The target is a protein containing a chorismate mutase domain, and the binder is an 84-residue minibinder.

Target sequence: METPKLNALRDQINDIDEKMLQLLEQRFAIVKEVGMVKQAANLPVKDEAREQAVLTRLRGQVTDPSLKPAIQAIFQTIMDEAKKLE

Starting binder: SFLEELKGDGENPSMARQVSVEALEEYEIDPDALSEEDRRAVRRHYREIEEEFGPSYSSLSPAQKQRFLDRMEEFFDKLKAANQ

Co-folded model of the target and the binder:
């Protein structure tokens, strides 16, 4: 039997997961539009340098330094999947 | 202009120079508004990055990738603070 405190914490995590899903879908929709704009303007795809610059800035905004490796890995994966949609 | 220099006017810029151009944009730092001292710091920075990490980010080990991002973060955080 799970404790009431554990169940409450899991409910809070579930609520956060729903918000993260909504934000990820919004981000992917914008990336699709970026791809269309680049194609229409004949702009080259500049992926690696921009990705590293973005990771640099976002890592600098992490308040708990012990989370930086996890945040880096998560955002790298998000950017890798988004690139497939451009 | 300094921006044109960073982009490697007429040549292929190294990965470190390309990342520097993108990082200036991400940090909202106008390269042409930088002082001569800060321009020298940017040049020294990307040359040090080239020397330590080589020409390709994709060939770096996981530990080298983390160190690369640490070096970039440290430099551009300081540069932004000096140019607010």
């Amino acid at each position: 039997m799970e404790t009431p405190k554990l169940n409450a914490l899991r409910d809070q995590i579930n609520d956060i997961d729903e918000k993260m899903l909504q934000l990820l879908e919004q981000r992917f929709a914008i990336v699709k539009e970026v791809g269309m704009v680049k194609q229409a303007a004949n702009l080259p795809v500049k992926d690696e340098a921009r990705e590293q610059a973005v990771l640099t800035r976002l890592r600098g905004q992490v308040t708990d330094p012990s989370l930086k490796p996890a945040i880096q890995a998560i955002f790298q994966t998000i950017m890798d999947e988004a690139k497939k949609l451009e | 202009s300094f921006l044109e220099e960073l982009k490697g006017d007429g040549e292929n810029p190294s990965m470190a120079r390309q990342v520097s151009v993108e990082a200036l944009e991400e940090y909202e730092i106008d390269p042409d508004a930088l002082s001569e001292e800060d321009r020298r710091a940017v040049r020294r920075h990307y040359r040090e990055i080239e020397e330590e990490f080589g020409p390709s980010y994709s060939s770096l080990s996981p530990a080298q990738k983390q160190r690369f991002l640490d070096r970039m973060e440290e430099f551009f955080d300081k540069l932004k603070a000096a140019n607010q």

The site is largely helical, with a loop at target Pro44 to Lys46. Nothing here is measured: every structure and outcome is a prediction. Edits are always to the binder, and each variant is built from and compared with the incumbent, the best design so far.

## Variant 1

Would you keep or drop Glu22 to Gln, Glu25 to Gln and Glu26 to Thr?

Drop them; predicted binding suffers greatly. On binder helix 2, Glu22 forms salt bridges with target Lys46 and Arg50, Glu26 bridges target Arg50 and Arg57, and Glu25 grazes Arg50. The variant cannot be placed reliably. Removing three acids opposite this basic patch probably costs too much attraction.

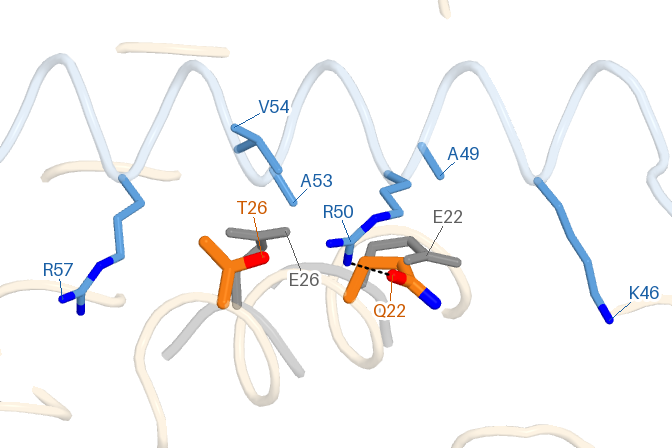
Glu22 to Gln and Glu26 to Thr near target Lys46, Arg50 and Arg57, with old side chains gray, new ones orange and target residues blue. In every panel, a dashed line is a polar contact in that particular model; only those that persist from model to model count as bonds in the text.

## Variant 2

Do Glu22 to Asn and Asp70 to Phe help, hurt or make no difference?

They hurt predicted binding badly. Both remove salt-bridging acids, including Asp70 on helix 4, which pairs with target Arg59. No dependable binding geometry emerges, and either edit could be responsible.

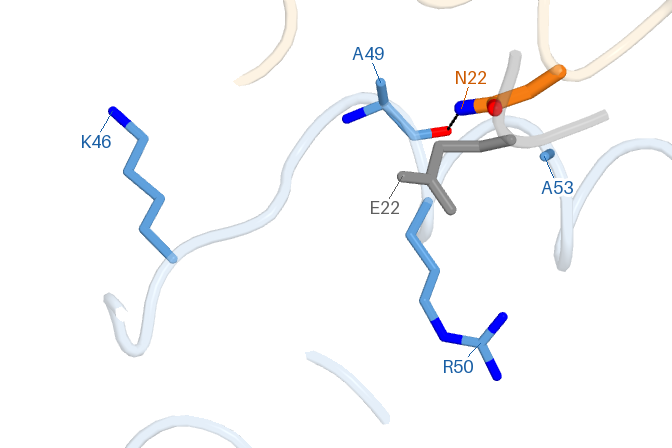
Glu22 to Asn near target Lys46 and Arg50.

## Variant 3

After Glu26 to Trp and Leu69 to Trp, how does the binder compare with the incumbent?

It is predicted to bind far worse. Leu69, on helix 4, normally rests against target Leu55, Arg59 and Gln72. The variant's placement is uncertain, perhaps because the large rings crowd the interface or because Glu26's charge is gone.

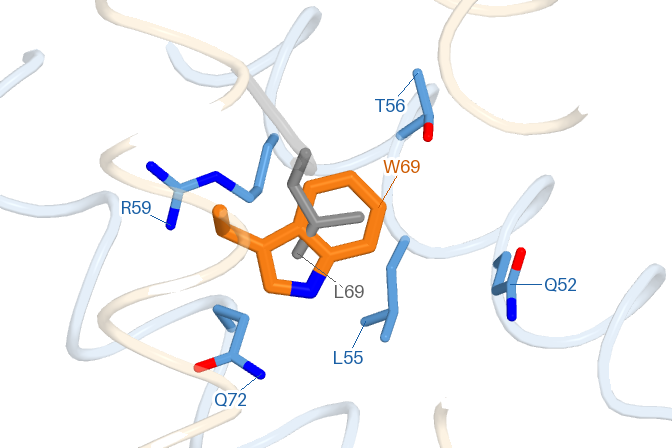
Leu69 to Trp near target Leu55, Arg59 and Gln72.

## Variant 4

Would you keep or drop Gln66 to Glu and Asp77 to Glu?

Keep them; predicted binding improves, making this the incumbent. Both helix 4 positions only skim the target before and after, 66 near Arg59 and 77 near Gly60. Binder Tyr27 gains a hydrogen bond to target Thr56's backbone, but the edited residues' contacts don't explain the gain.

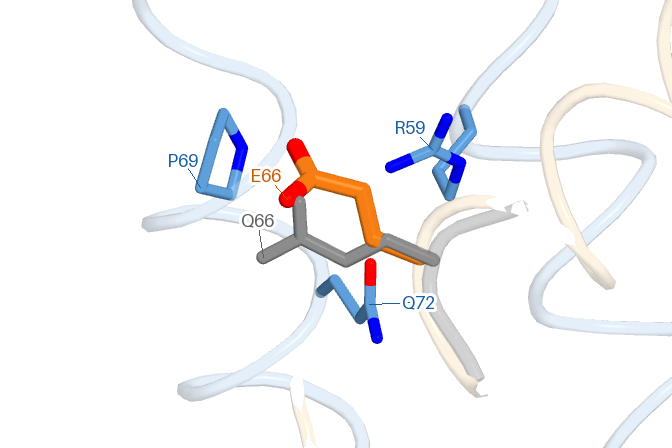
Gln66 to Glu near target Arg59, Pro69 and Gln72.

## Variant 5

Do Val19 to Glu and Asp70 to Asn help, hurt or make no difference?

They hurt predicted binding severely, leaving no trustworthy model of the complex. Val19, on helix 2, lies against target Ala49 and Gln52, where a charge may be costly to bury. Asn70 also lacks the charge to pair with target Arg59.

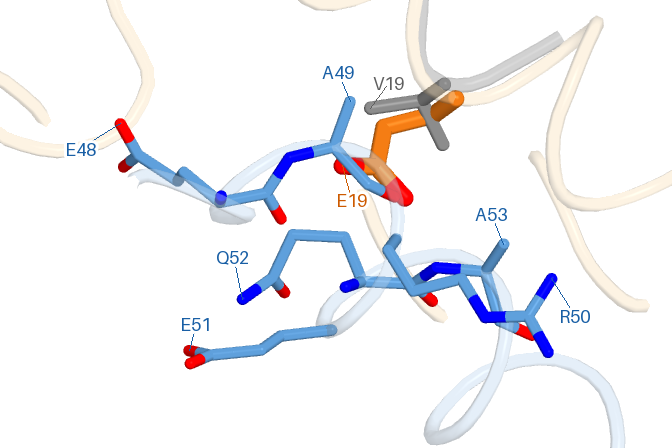
Val19 to Glu, overlaid on the earlier design's pose, near target Ala49 and Gln52.

## Variant 6

After Met15 to Phe and Gln64 to Glu, how does the binder compare?

It is predicted to bind better and becomes the incumbent. On helix 2, Met15 touches target Ala49, whereas Phe15 covers Glu48, Ala49 and Gln52. Position 64 makes no lasting contact either way. The ring's broader packing is a plausible cause, though the edits are not tested separately.

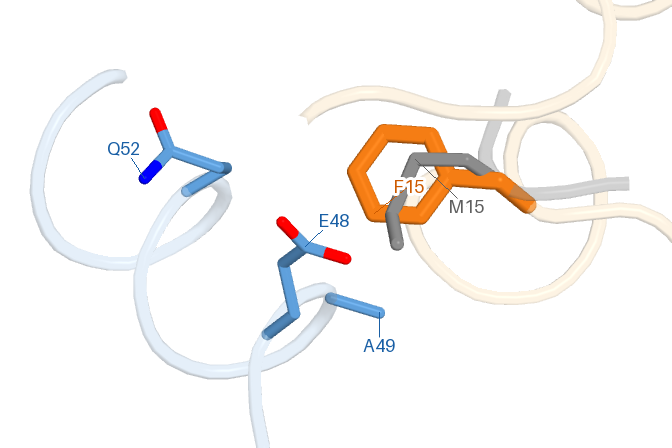
Met15 to Phe near target Glu48, Ala49 and Gln52.

## Variant 7

Would you keep or drop Gly8 to Ala and Tyr57 to Phe?

Either way; predicted binding hardly shifts, so the incumbent stays. Both sit in loops, with position 8 off the interface. Phe57 retains tyrosine's packing against target Glu48 and Gln52 but loses its hydrogen bond to Gln52, suggesting the hydroxyl is dispensable.

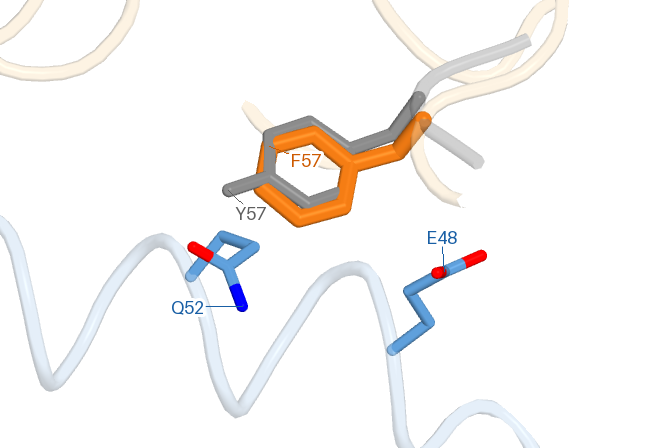
Tyr57 to Phe near target Glu48 and Gln52.

## Variant 8

Do Glu22 to Ala and Tyr27 to Leu help, hurt or make no difference?

They hurt predicted binding greatly. Ala22 still touches target Arg50 but cannot form a salt bridge. On helix 2, Tyr27 lies against target Thr56 and Arg57 and hydrogen-bonds to Thr56's backbone; the shorter leucine holds none of these contacts.

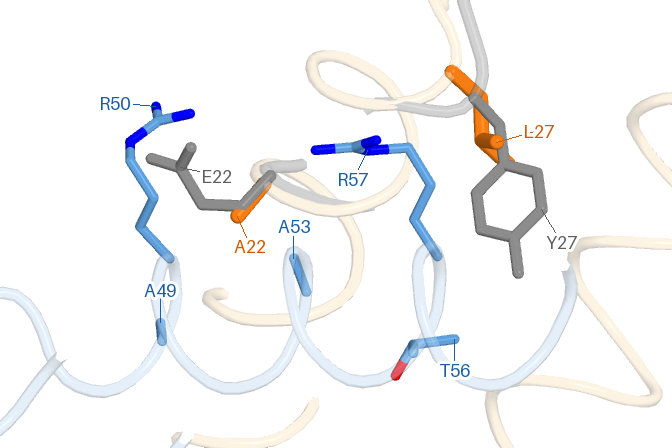
Glu22 to Ala and Tyr27 to Leu near target Arg50, Thr56 and Arg57.

## Variant 9

After Gln18, Leu69 and Glu77 each change to Tyr, how does the binder compare?

It is predicted to bind much worse. Tyr69 keeps leucine's partners and adds a hydrogen bond to target Gln52. Position 18 remains peripheral, and 77 loses its faint contacts. These changes don't account for so large a drop.

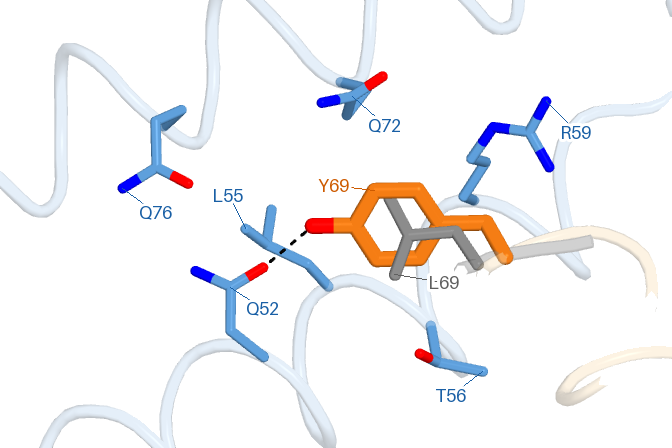
Leu69 to Tyr near target Gln52, Leu55, Thr56 and Arg59.

## Variant 10

Would you keep or drop Glu22 to Ala with Tyr57 to Phe?

Either way; predicted binding is about the same, and the incumbent stays. The salt bridge to target Arg50 and hydrogen bond to target Gln52 vanish, while most packing survives. Alanine thus seems tolerated at 22, which points to Leu27 as the problem in variant 8.

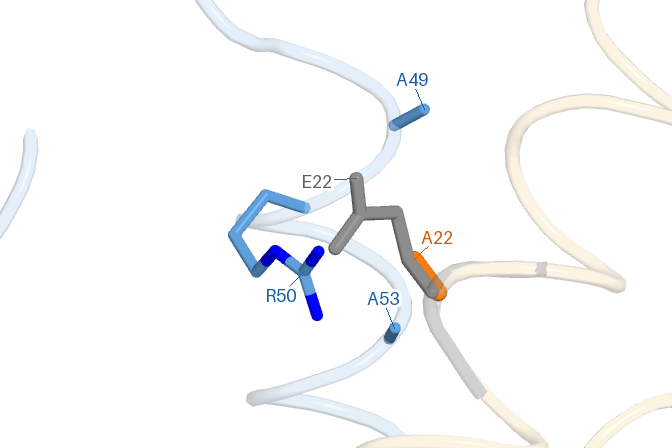
Glu22 to Ala near target Ala49 and Arg50.

## Variant 11

Do Lys7 to Leu, Glu22 to Ala and Glu77 to Gln help, hurt or make no difference?

They help predicted binding, giving a new incumbent. On helix 1, Leu7 meets target Pro44, which lysine did not hold. Gln77 goes from grazing target Gly60 to hydrogen-bonding with its backbone. Binder Gln18 and Val21 now reach target Val45, and Gln18 bonds to target Lys46's backbone. This wider footprint may outweigh the salt bridges that positions 22 and 26 lose with target Arg50.

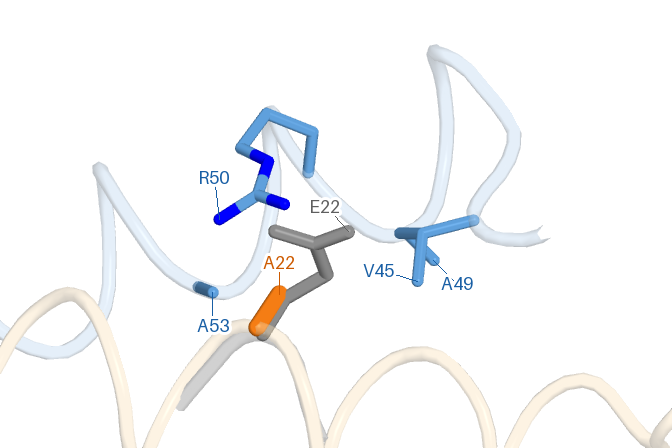
Glu22 to Ala near target Val45, Ala49 and Arg50.

## Variant 12

After Ala22 to Trp and Asp70 to Glu, how does the binder compare?

It is predicted to bind far worse. Trp22 adds contact with target Ala49, but binder Leu7 and Gln18 lose their hold on the target loop, possibly displaced by its bulk. Glu70 keeps the charge yet loses the salt bridge to target Arg59, so length may matter there too.

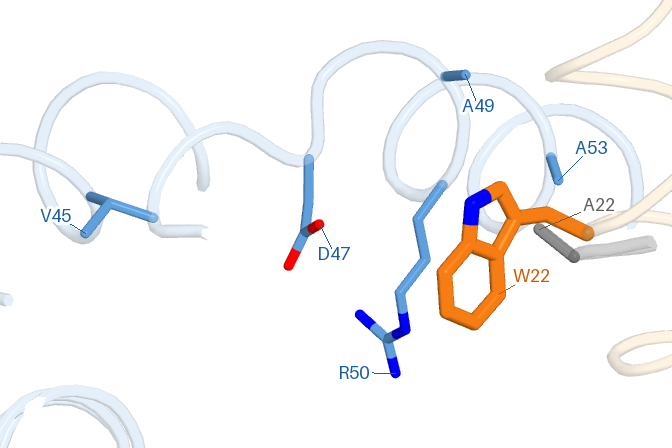
Ala22 to Trp near target Val45, Ala49 and Arg50.

## Variant 13

Would you keep or drop Pro13 to Val and Tyr27 to Arg?

Drop them; predicted binding falls sharply. Arg27 preserves tyrosine's contacts and adds a hydrogen bond to target Thr56, but brings positive charge beside target Arg57. Val13 loses proline's light touch on target Pro44 and may loosen the binder's loop. Binder Val19 and Phe68 also slip off target Gln52.

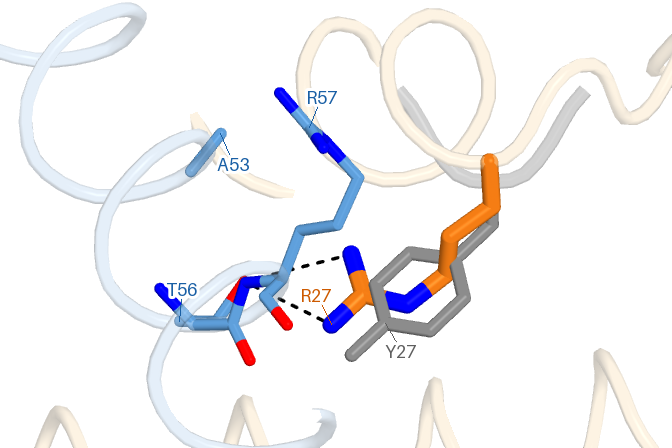
Tyr27 to Arg near target Thr56 and Arg57.

## Variant 14

Do Val19 to Tyr and Tyr57 to His help, hurt or make no difference?

They hurt predicted binding. Tyr19 trades packing on target Ala49 for a hydrogen bond to Thr56, and His57 adds one to target Glu48. However, binder Phe68, Leu69 and Glu73 each lose a packing contact, so the new bonds may come at the expense of fit.

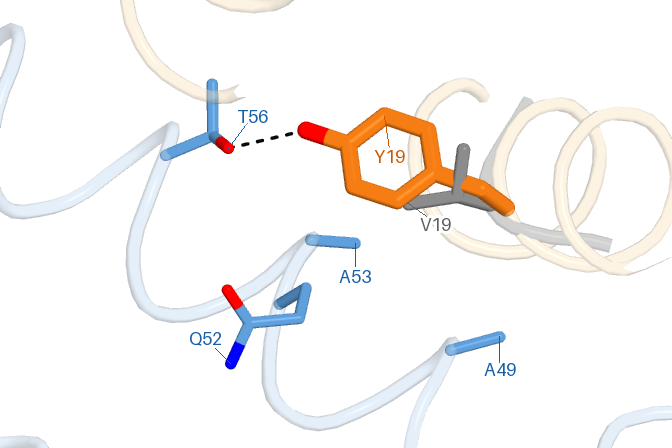
Val19 to Tyr near target Ala49, Gln52 and Thr56.

## Variant 15

After Val19 to Ile and Tyr57 to Arg, how does the binder compare?

It is predicted to bind worse. Ile19 keeps valine's partners, but the new arginine abandons target Glu48 and Gln52, and binder Phe68 also leaves Gln52. Losing the ring is the likelier cause, though isoleucine may contribute.

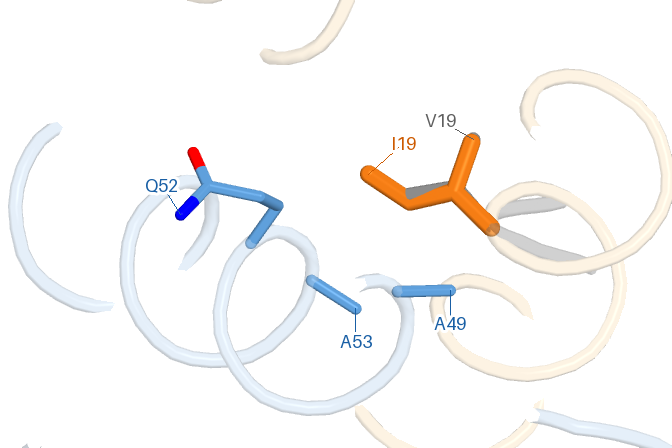
Val19 to Ile near target Ala49, Gln52 and Ala53.

## Variant 16

Would you keep or drop Gln18 to Glu and Tyr57 to Phe?

Either way; predicted binding is comparable, so the incumbent stays. Glu18 rests against target Lys46, giving up glutamine's backbone hydrogen bond there and its contact with Val45. Binder Glu26 regains its salt bridge to target Arg50, perhaps compensating. Phe57 again preserves tyrosine's packing.

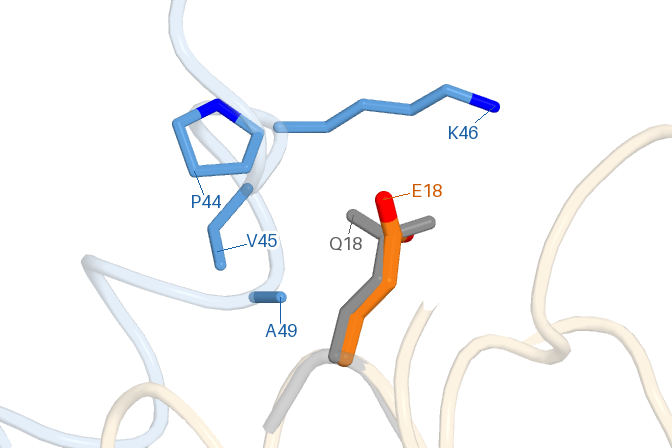
Gln18 to Glu near target Val45 and Lys46.

## The resulting design

Variant 11 is the best overall, with a confidently modelled interface and far better predicted binding than the start. It carries Leu7, Phe15, Ala22, Glu64, Glu66 and Gln77.

Final binder: SFLEELLGDGENPSFARQVSVAALEEYEIDPDALSEEDRRAVRRHYREIEEEFGPSYSSLSPAEKERFLDRMEEFFQKLKAANQ

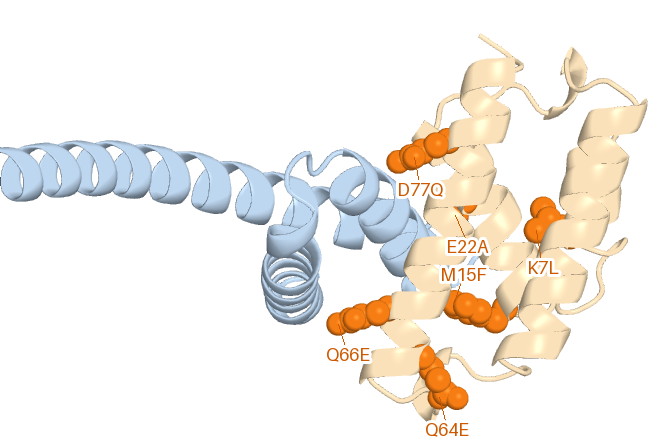
The final complex, with the target pale blue, the binder pale orange and side chains differing from the start as orange spheres.

## What this target wants

The predictions favor close packing along the target's helix from Glu48 to Gly60: Phe at binder position 15, Val at 19, Tyr at 27, Tyr or Phe at 57, and Leu at 69, supported by Phe68 and Met72. Acids at binder 25, 26, 70 and 73 pair with target Arg50, Arg57, Arg59 and Lys68, while alanine suffices at 22. At the edges, the best design uses Leu7, Gln18 and Val21 against the target loop, and Gln77 against target Gly60.

The predictions disfavor variants that strip several acids, replace Asp70 or Tyr27, or put large rings at 19, 22, 26 or 69. Because edits always come in groups, these preferences remain inferences.